Changes to an antibody Fv modelled against a bacterial DUF6504 domain-containing protein

The target was a bacterial DUF6504 domain-containing protein (residues unprefixed): MTFETIDEPIEVITYFDKKQMKPIRFRWRDRAYRVAAINGIWYDIKGRNREYHFHVATRESGSFELIYDSGDFVWKLGRVCLDD

The starting Fv (heavy chain H:, light chain L:, each numbered sequentially) was: VH: DVQLQESGPSLVKPSQTLSLTCSVTGDSITYGFWSWIRKFPGNRLEYMGYVSSSGNAYYNPSLKSRISITRDTSKNQYYLDLNSVTTEDTATYYCANVFQFYWGQGTLVTVSA VL: DIVLTQSPATLSVTPGNSVSLSCRASQSVSKPLHWYQQKSHESPRLLIKYADQLESGIPSRFRGRGRGTRFRLSINSVETEDFGMYFCQQLYNFPLTFGGGTKLEIK

A model of the two together, with the target as the first chain:
């Protein structure tokens, strides 16, 4: 089983506190997923903006790469590793 | 505090099945990818496979049908069974969640007559 | 399988000198490339995650860089506690393979 590239827009409930932004839940293809752990955060430069990558594990199963574009304030699902 | 602890025999005879248990405290194995990794004499590391939240498992093709990884969520434990061992299976075996960077302390299993 | 090739296999160094360790992937692994230190009879200790992020509690003399297929771990001014094995691991595609390791030893 390998990570699959999805590259689809998604809806994400995002929590901001004084020093961090983190995804807590997202919806993909009419299923809701609850973030159980953030395994890594990194960013790439995209023009004048940053694309933030969140490698997350969910309570529903699998590993997801959630990508936030700081320029247009949208989330997308990059890669997934599902076991069902 | 998350802790992973391997347990099982330290000596196994050739052709037998090597069976190990990983006991997890401080987190539930219900989520994520719970792996077995081994280190051979000579310091080579091999990723053996994982079991996940749905109970499905991934096995490294190098181990083919010799390996089984299972779990018991009521005990918060997951298991390794490696069939038909030879002396080449002598290694230190680790349970790990590599995406969370959690490692057990490892257990040396020697395969000899 | 993605093969990670580490070089050199052994690196002898006098404490105080600086070193650079190489990890090369047979195909791109993007940023999910991690560096571990392992001393005899211990579990691997995470040093660098996602190629260049220093793990909390790791001295700043450790620095990672790279992306794609070529990665390096630098240790500025090696200290005596730094001797041991160093491994890279990729978490990009299964199986989640390790490099063959570099042994850092006292000269």
């Amino acid at each position: 089983m390998t990570f699959e590239t999805i590259d689809e827009p998604i809806e994400v409930i995002t929590y901001f506190d004084k020093k961090q932004m983190k995804p807590i839940r997202f919806r993909w293809r009419d299923r809701a997923y609850r973030v159980a752990a953030i395994n890594g955060i990194w960013y790439d430069i995209k023009g004048r903006n940053r694309e933030y990558h969140f490698h997350v594990a969910t309570r529903e199963s699998g590993s997801f790469e959630l990508i936030y574009d700081s320029g247009d304030f949208v989330w997308k699902l990059g890669r997934v590793c599902l076991d069902d | 505090d998350v802790q992973l602890q391997e347990s099982g025999p330290s000596l196994v005879k050739p052709s037998q099945t090597l069976s190990l248990t990983c006991s997890v405290t401080g987190d539930s194995i219900t989520y994520g990818f719970w792996s077995w990794i081994r280190k051979f004499p000579g310091n080579r590391l091999e990723y053996m496979g994982y079991v996940s939240s749905s109970g499905n498992a991934y096995y490294n093709p190098s181990l083919k049908s010799r390996i089984s990884i299972t779990r018991d969520t009521s005990k918060n434990q997951y298991y390794l069974d490696l069939n038909s061992v030879t002396t080449e299976d002598t290694a230190t075996y680790y349970c790990a969640n590599v995406f969370q960077f959690y490692w057990g302390q490892g257990t040396l299993v020697t395969v000899s007559a | 399988d993605i093969v990670l090739t580490q070089s050199p296999a052994t690196l002898s160094v006098t404490p105080g000198n600086s070193v650079s360790l190489s990890c090369r992937a047979s195909q791109s692994v993007s940023k999910p490339l991690h560096w571990y230190q392992q001393k005899s009879h211990e579990s691997p200790r995470l040093l660098i995650k996602y190629a260049d992020q220093l793990e909390s509690g790791i001295p700043s003399r450790f620095r990672g860089r790279g992306r794609g297929t070529r990665f390096r771990l630098s240790i500025n001014s090696v200290e005596t506690e730094d001797f041991g094995m160093y491994f890279c691991q990729q978490l990009y595609n299964f199986p989640l393979t390790f490099g063959g390791g570099t042994k850092l030893e006292i000269k």

All structures and binding outcomes were computational estimates, and none was measured.

In trial 1, H:Y50F/H:F99L gave a poorer predicted binder than the starting design, the initial reference. H:Y50 in CDR-H2 had grazed target M1 and D83, while H:F99 in CDR-H3 had packed against F3, N39 and H55. The variant could not be placed reliably, and neither the lost hydroxyl nor the lost ring could be singled out.

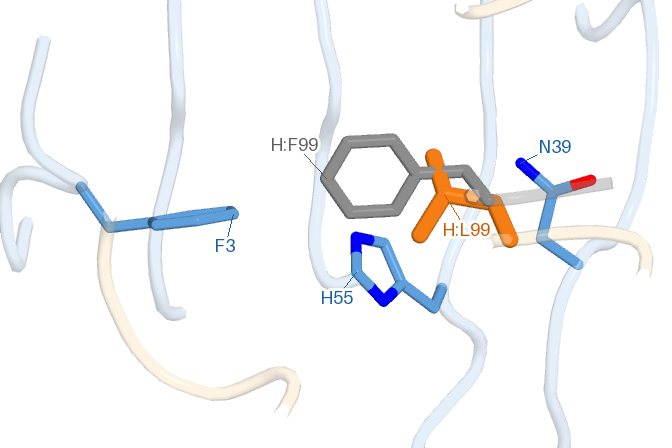
H:F99L is shown near F3, N39 and H55, with the old side chain gray, the new one orange and target residues blue. These views use one predicted model apiece and draw its polar contacts as dashes; the discussion ignores those that don't recur across predictions.

In trial 2, H:F101Y was predicted to be damaging. This CDR-H3 phenylalanine had only brushed N39, and adding a hydroxyl left the binding mode uncertain. So marginal a contact did not explain the loss.

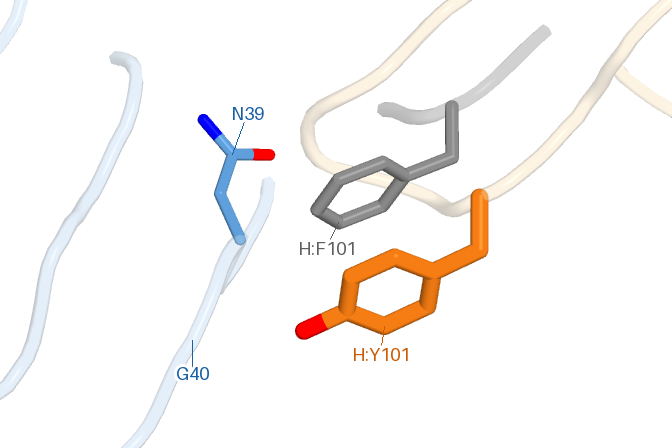
H:F101Y is shown near N39 and G40.

With H:F99L/L:Q53M/L:F94V in trial 3, the modelled interface deteriorated. The changes removed the H:F99 ring, the CDR-L2 glutamine that hydrogen-bonded to the I41 backbone, and a CDR-L3 ring resting on F3. No dependable pose emerged. Shrinking both partners of F3 may have contributed.

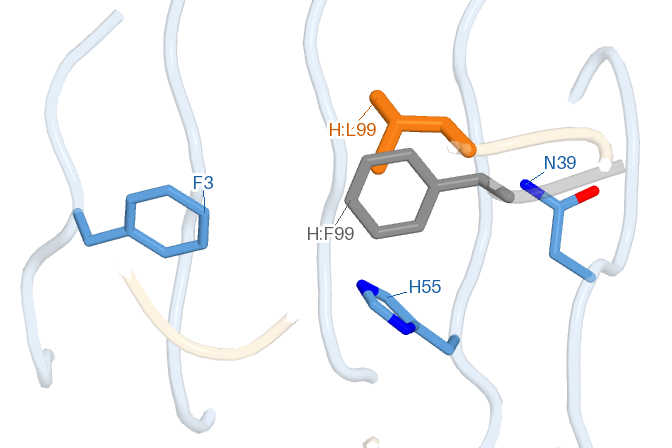
H:F99L is shown beside F3, N39 and H55.

Trial 4, L:L91S, raised predicted affinity and became the reference. Neither leucine nor serine at this CDR-L3 position touched the target consistently, and H:F33 lost its packing against S63, so the contacts did not account for the gain.

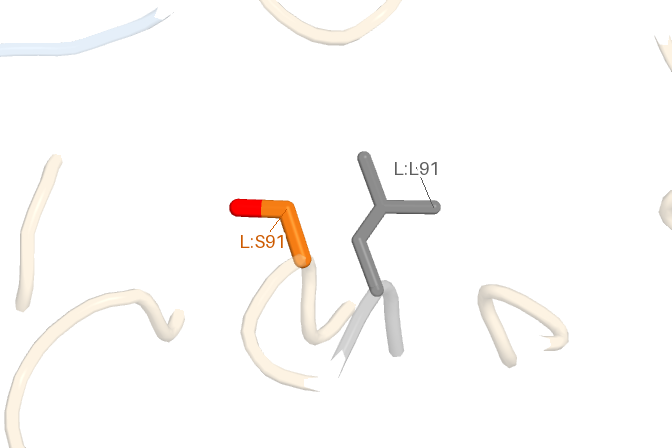
L:L91S is shown with no target residue close enough to draw.

In trial 5, H:Y31W/H:F99N gave a much poorer predicted binder. H:Y31 in CDR-H1 had rested on the strand residue A36, and H:F99 on N39 and H55. The new complex was not modelled convincingly. Either the bulkier tryptophan or the small, polar asparagine could have upset the fit.

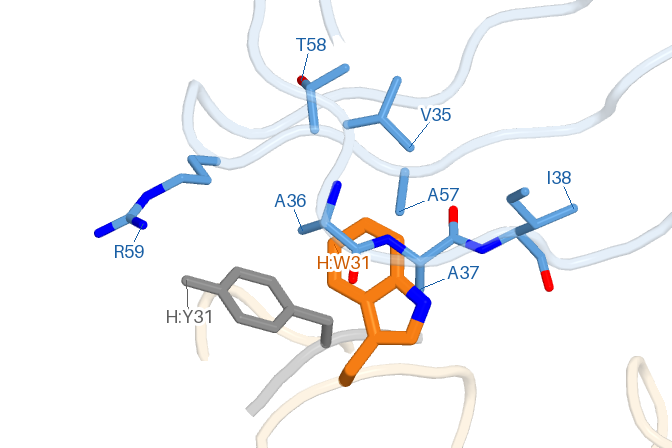
H:Y31W is overlaid on the earlier pose near A36, A37 and R59.

The modelled interface improved in trial 6 with H:Y50H/H:S54H/H:N56S, all in CDR-H2, and this became the reference. H:S54 had hydrogen-bonded to D83, whereas H:H54 bonded to the backbone of R59 and S61 and packed against S61. H:S56 sat more closely against D83, while H:H50 kept only a faint contact with M1. Histidine's longer reach and polar ring plausibly suited the exposed backbone, although no change was isolated.

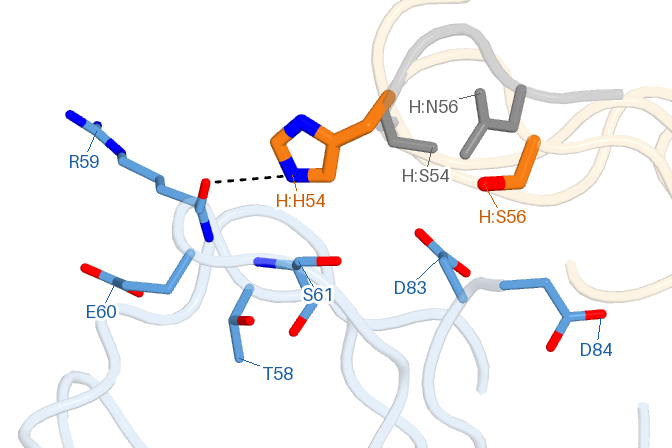
H:S54H/H:N56S is shown near R59, S61, D83 and D84.

In trial 7, H:S52D sharply lowered predicted affinity. The CDR-H2 serine had lain at the edge of contact with D83, and the variant had no trustworthy pose. A carboxylate here was probably repelled by the target's acidic tail, D83 and D84.

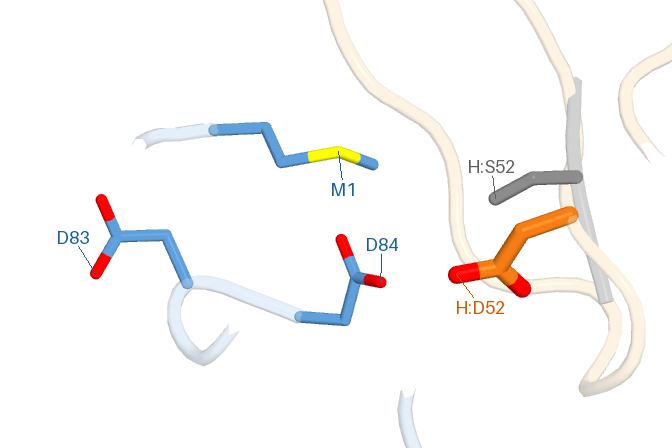
H:S52D is shown near M1, D83 and D84.

Trial 8, H:H54N, was predicted to be tolerated, with essentially no difference, and the reference stayed. Asparagine hydrogen-bonded to S61 but gave up histidine's packing and its bond to R59. Elsewhere, H:F33 and H:H50 gained packing against M1 and H:S52 bonded to D83, perhaps compensating.

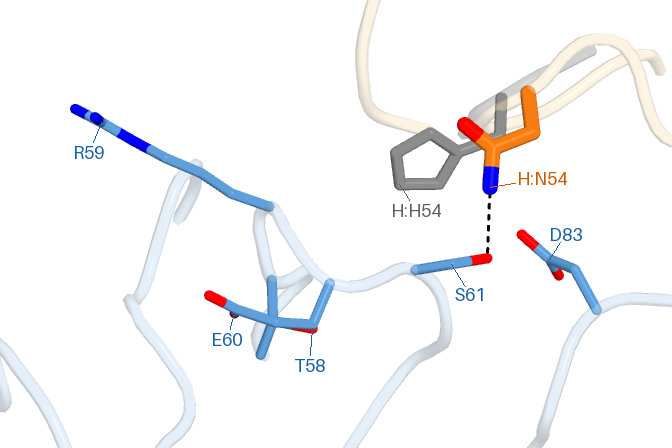
H:H54N is shown near R59, S61 and D83.

In trial 9, L:P32F/L:Y50I was predicted to be severely damaging. L:P32 in CDR-L1 and L:Y50 in CDR-L2 had both packed against W42, the tyrosine also against I41. The variant's placement was unresolved. Proline and aromatic rings stack well on tryptophan, and replacing both probably disrupted that arrangement.

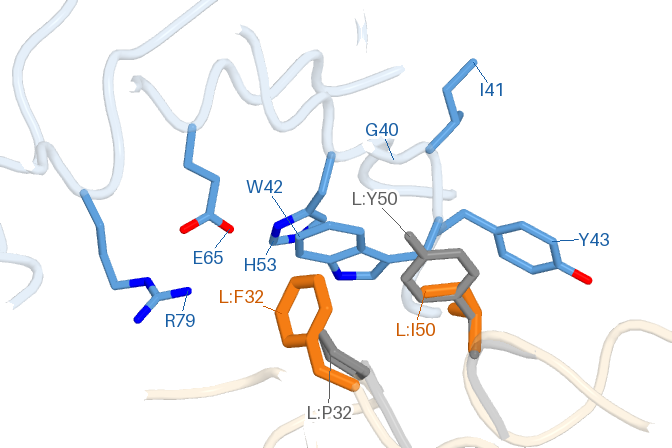
L:P32F/L:Y50I is overlaid on the earlier pose around I41 and W42.

Predicted affinity was lower with H:S53G/H:F99Y in trial 10. Glycine lost the light CDR-H2 contacts with A57 and D83, while tyrosine preserved the packing against N39 and H55. The light chain even gained contacts with N39, R79 and C81, so the loss had no clear explanation at the interface.

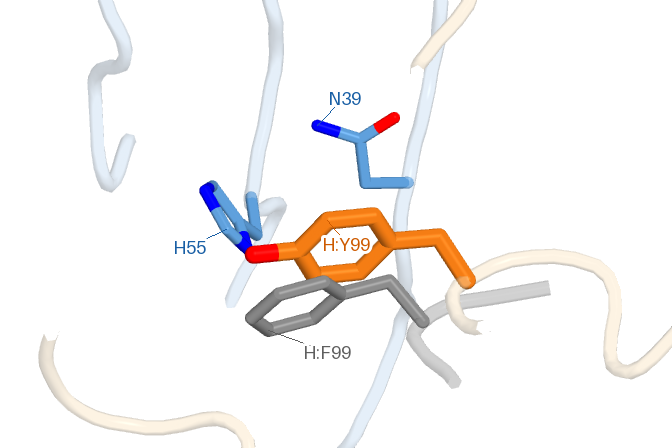
H:F99Y is shown beside N39 and H55.

In trial 11, H:F33Y/H:Q100K produced a better predicted binder and the new reference. H:F33 in CDR-H1 had packed against N39, H55 and S63. Tyrosine kept the packing on N39 and H55, reached M1, and hydrogen-bonded to H55, S63 and D84. In CDR-H3, glutamine's bond to the I38 backbone gave way to a glancing lysine contact with N39. H:Y31 also gained A37, H:H50 packed against M1 and L:N93 bonded to R79. A hydroxyl amid polar partners was the likelier source of the gain, though it was not tested alone.

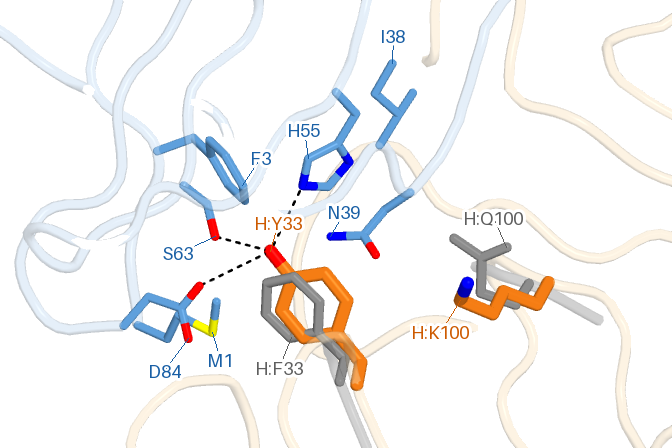
H:F33Y/H:Q100K is shown near N39, H55, S63 and D84.

With H:S52K/H:F99Q in trial 12, the modelled interface deteriorated. Lysine exchanged serine's hydrogen bond to D84 for one to the D83 backbone and packed against M1 and D84, without forming a salt bridge. Glutamine retained N39 but lost H55. Together with trial 7, this suggested that position 52 suited a small neutral residue, although the glutamine may have shared responsibility.

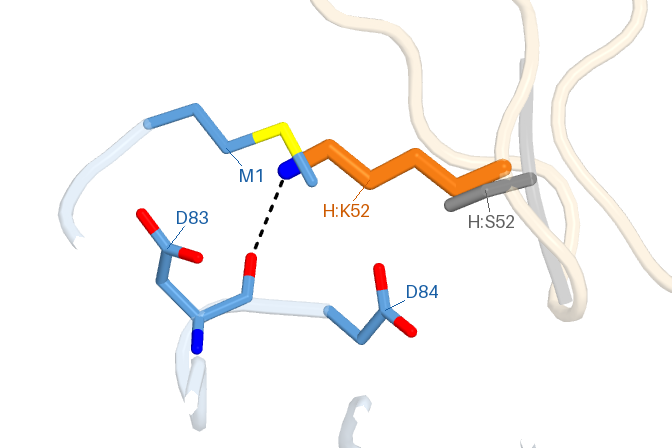
H:S52K is shown near M1, D83 and D84.

Trial 13, H:Y33H/H:K100N/L:Y50I, gave a far poorer predicted binder. It replaced the tyrosine bonded to H55, S63 and D84, the lysine skimming N39, and the tyrosine lying on W42. No reliable complex was obtained. Histidine may have been too short to reproduce the bonds of H:Y33, but the effects were inseparable.

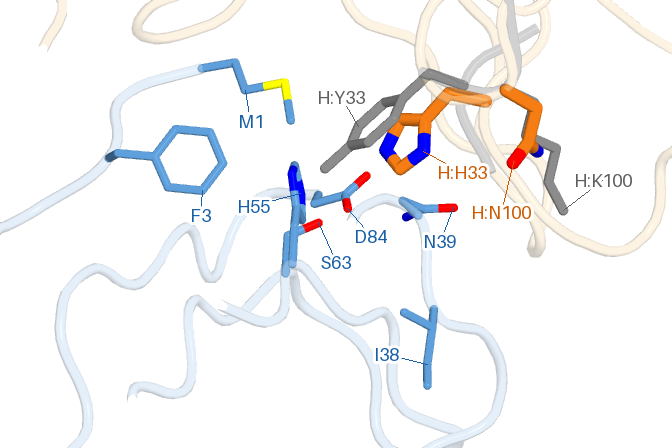
H:Y33H/H:K100N is overlaid on the earlier pose near N39, H55, S63 and D84.

In trial 14, H:S56N/H:F99H was predicted to be advantageous and became the reference. Serine had scarcely reached D83 and D84, whereas the restored asparagine packed against D84 and hydrogen-bonded to its backbone. H:H99 kept N39 but lost H55. The longer amide's hold on the tail offered a plausible reason, while histidine's contribution remained unknown.

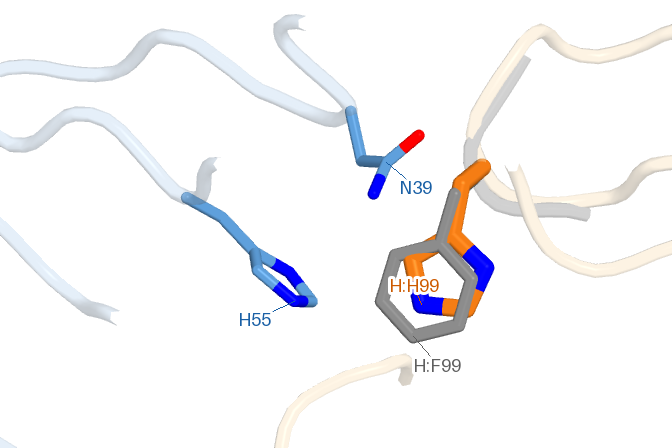
H:F99H is shown beside N39 and H55.

Predicted affinity fell steeply with H:H54E in trial 15. Histidine had bonded to the backbone of T58 and R59 and packed against S61, but glutamate made no lasting contact. H:Y33 and H:S52 also lost their bonds to D84. Unlike histidine, asparagine and serine, glutamate cannot donate a side-chain hydrogen bond, and nearby acidic residues probably repelled it.

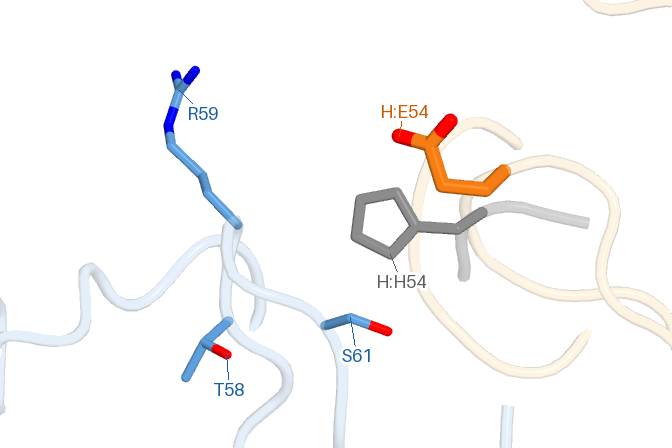
H:H54E is shown near T58, R59 and S61.

In trial 16, H:H50K caused the modelled interface to deteriorate greatly. The histidine ring had packed against M1, and with lysine the pose became uncertain. A flexible, charged side chain was presumably a poor partner for methionine.

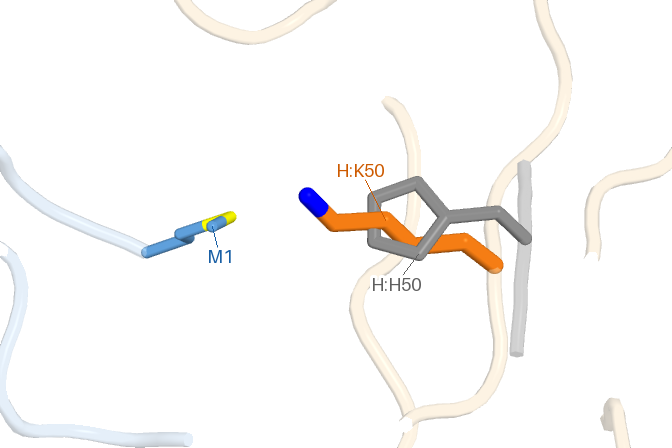
H:H50K is shown beside M1.

Trial 17, L:Q53M, left predicted affinity about level and was not retained. Glutamine had only skirted I41, W42 and Y43, and methionine made no persistent contact. The position appeared peripheral in this design, hinting that the other changes mattered more in trial 3.

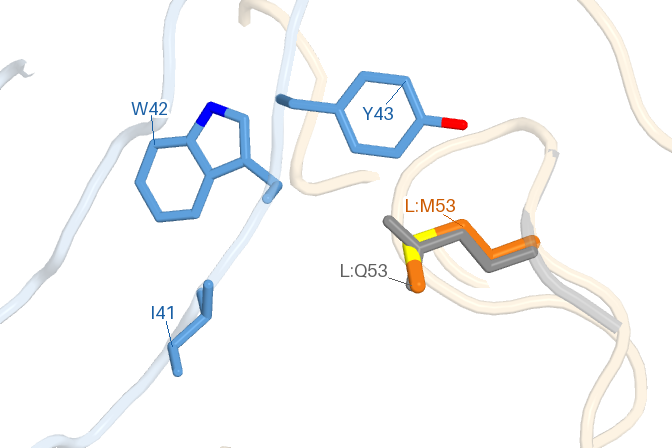
L:Q53M is shown near I41, W42 and Y43.

In trial 18, L:Y50I/L:N93S gave a poorer predicted binder. Isoleucine kept W42 but lost I41, and the shorter serine in CDR-L3 lost asparagine's hydrogen bond to R79. Packing of H:Y33 on D84 and H:H99 on N39 also disappeared. Every variant containing L:Y50I fared worse, consistent with a preference for a broad ring, although it was never tried alone.

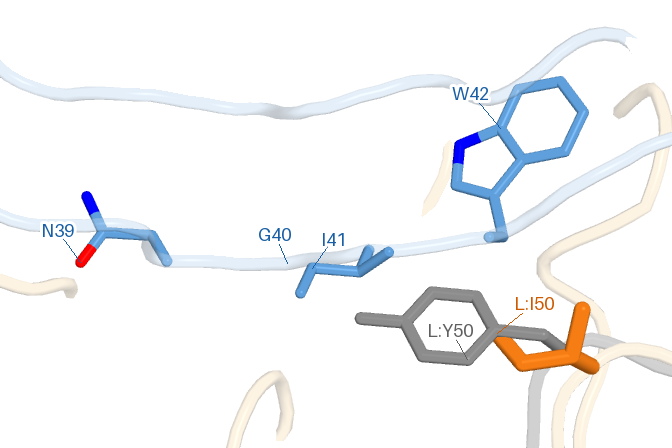
L:Y50I is shown near G40, I41 and W42.

The best design was the reference from trial 14, a far better predicted binder than the start, with a confidently modelled interface. It carried H:F33Y/H:Y50H/H:S54H/H:F99H/H:Q100K/L:L91S, with H:N56 restored.

Its sequence was: VH: DVQLQESGPSLVKPSQTLSLTCSVTGDSITYGYWSWIRKFPGNRLEYMGHVSSHGNAYYNPSLKSRISITRDTSKNQYYLDLNSVTTEDTATYYCANVHKFYWGQGTLVTVSA VL: DIVLTQSPATLSVTPGNSVSLSCRASQSVSKPLHWYQQKSHESPRLLIKYADQLESGIPSRFRGRGRGTRFRLSINSVETEDFGMYFCQQSYNFPLTFGGGTKLEIK

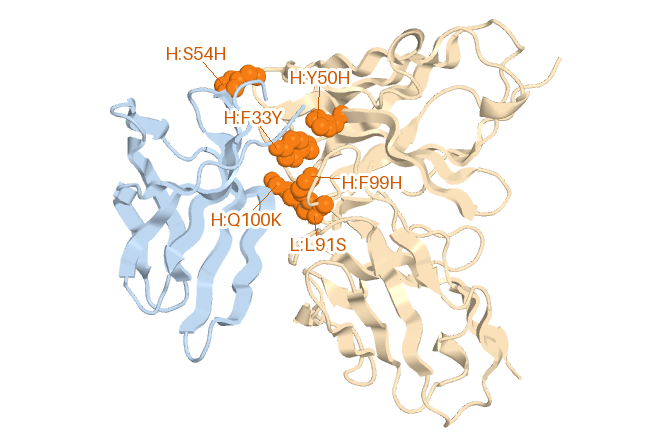
The final complex is shown with the target pale blue, the binder pale orange and side chains that differ from the start as orange spheres.

Overall, the predictions favored rings against the target's strands and neutral hydrogen-bonding groups around its loop and acidic tail. On the heavy chain, this meant tyrosine at H:33 for H55, S63 and D84, serine at H:52 and asparagine at H:56 for D84, and histidine or asparagine at H:54 near S61. H:Y31 covered A36 and A37, H:H50 and H:Y58 met M1, and H:H99 met N39, although position 99 was never varied alone. On the light chain, L:K31, L:P32 and L:Y50 packed around W42, L:Y92 and L:N93 held R79, and L:F94 covered M1 and F3. The framework residue L:R67, never varied, formed a salt bridge with D44. Serine was favored over leucine at L:91 despite making no steady contact. The predictions most clearly disfavored acidic residues at H:52 and H:54, lysine at H:50 and tyrosine at H:101 and, on evidence from combined changes, replacing the rings beside W42.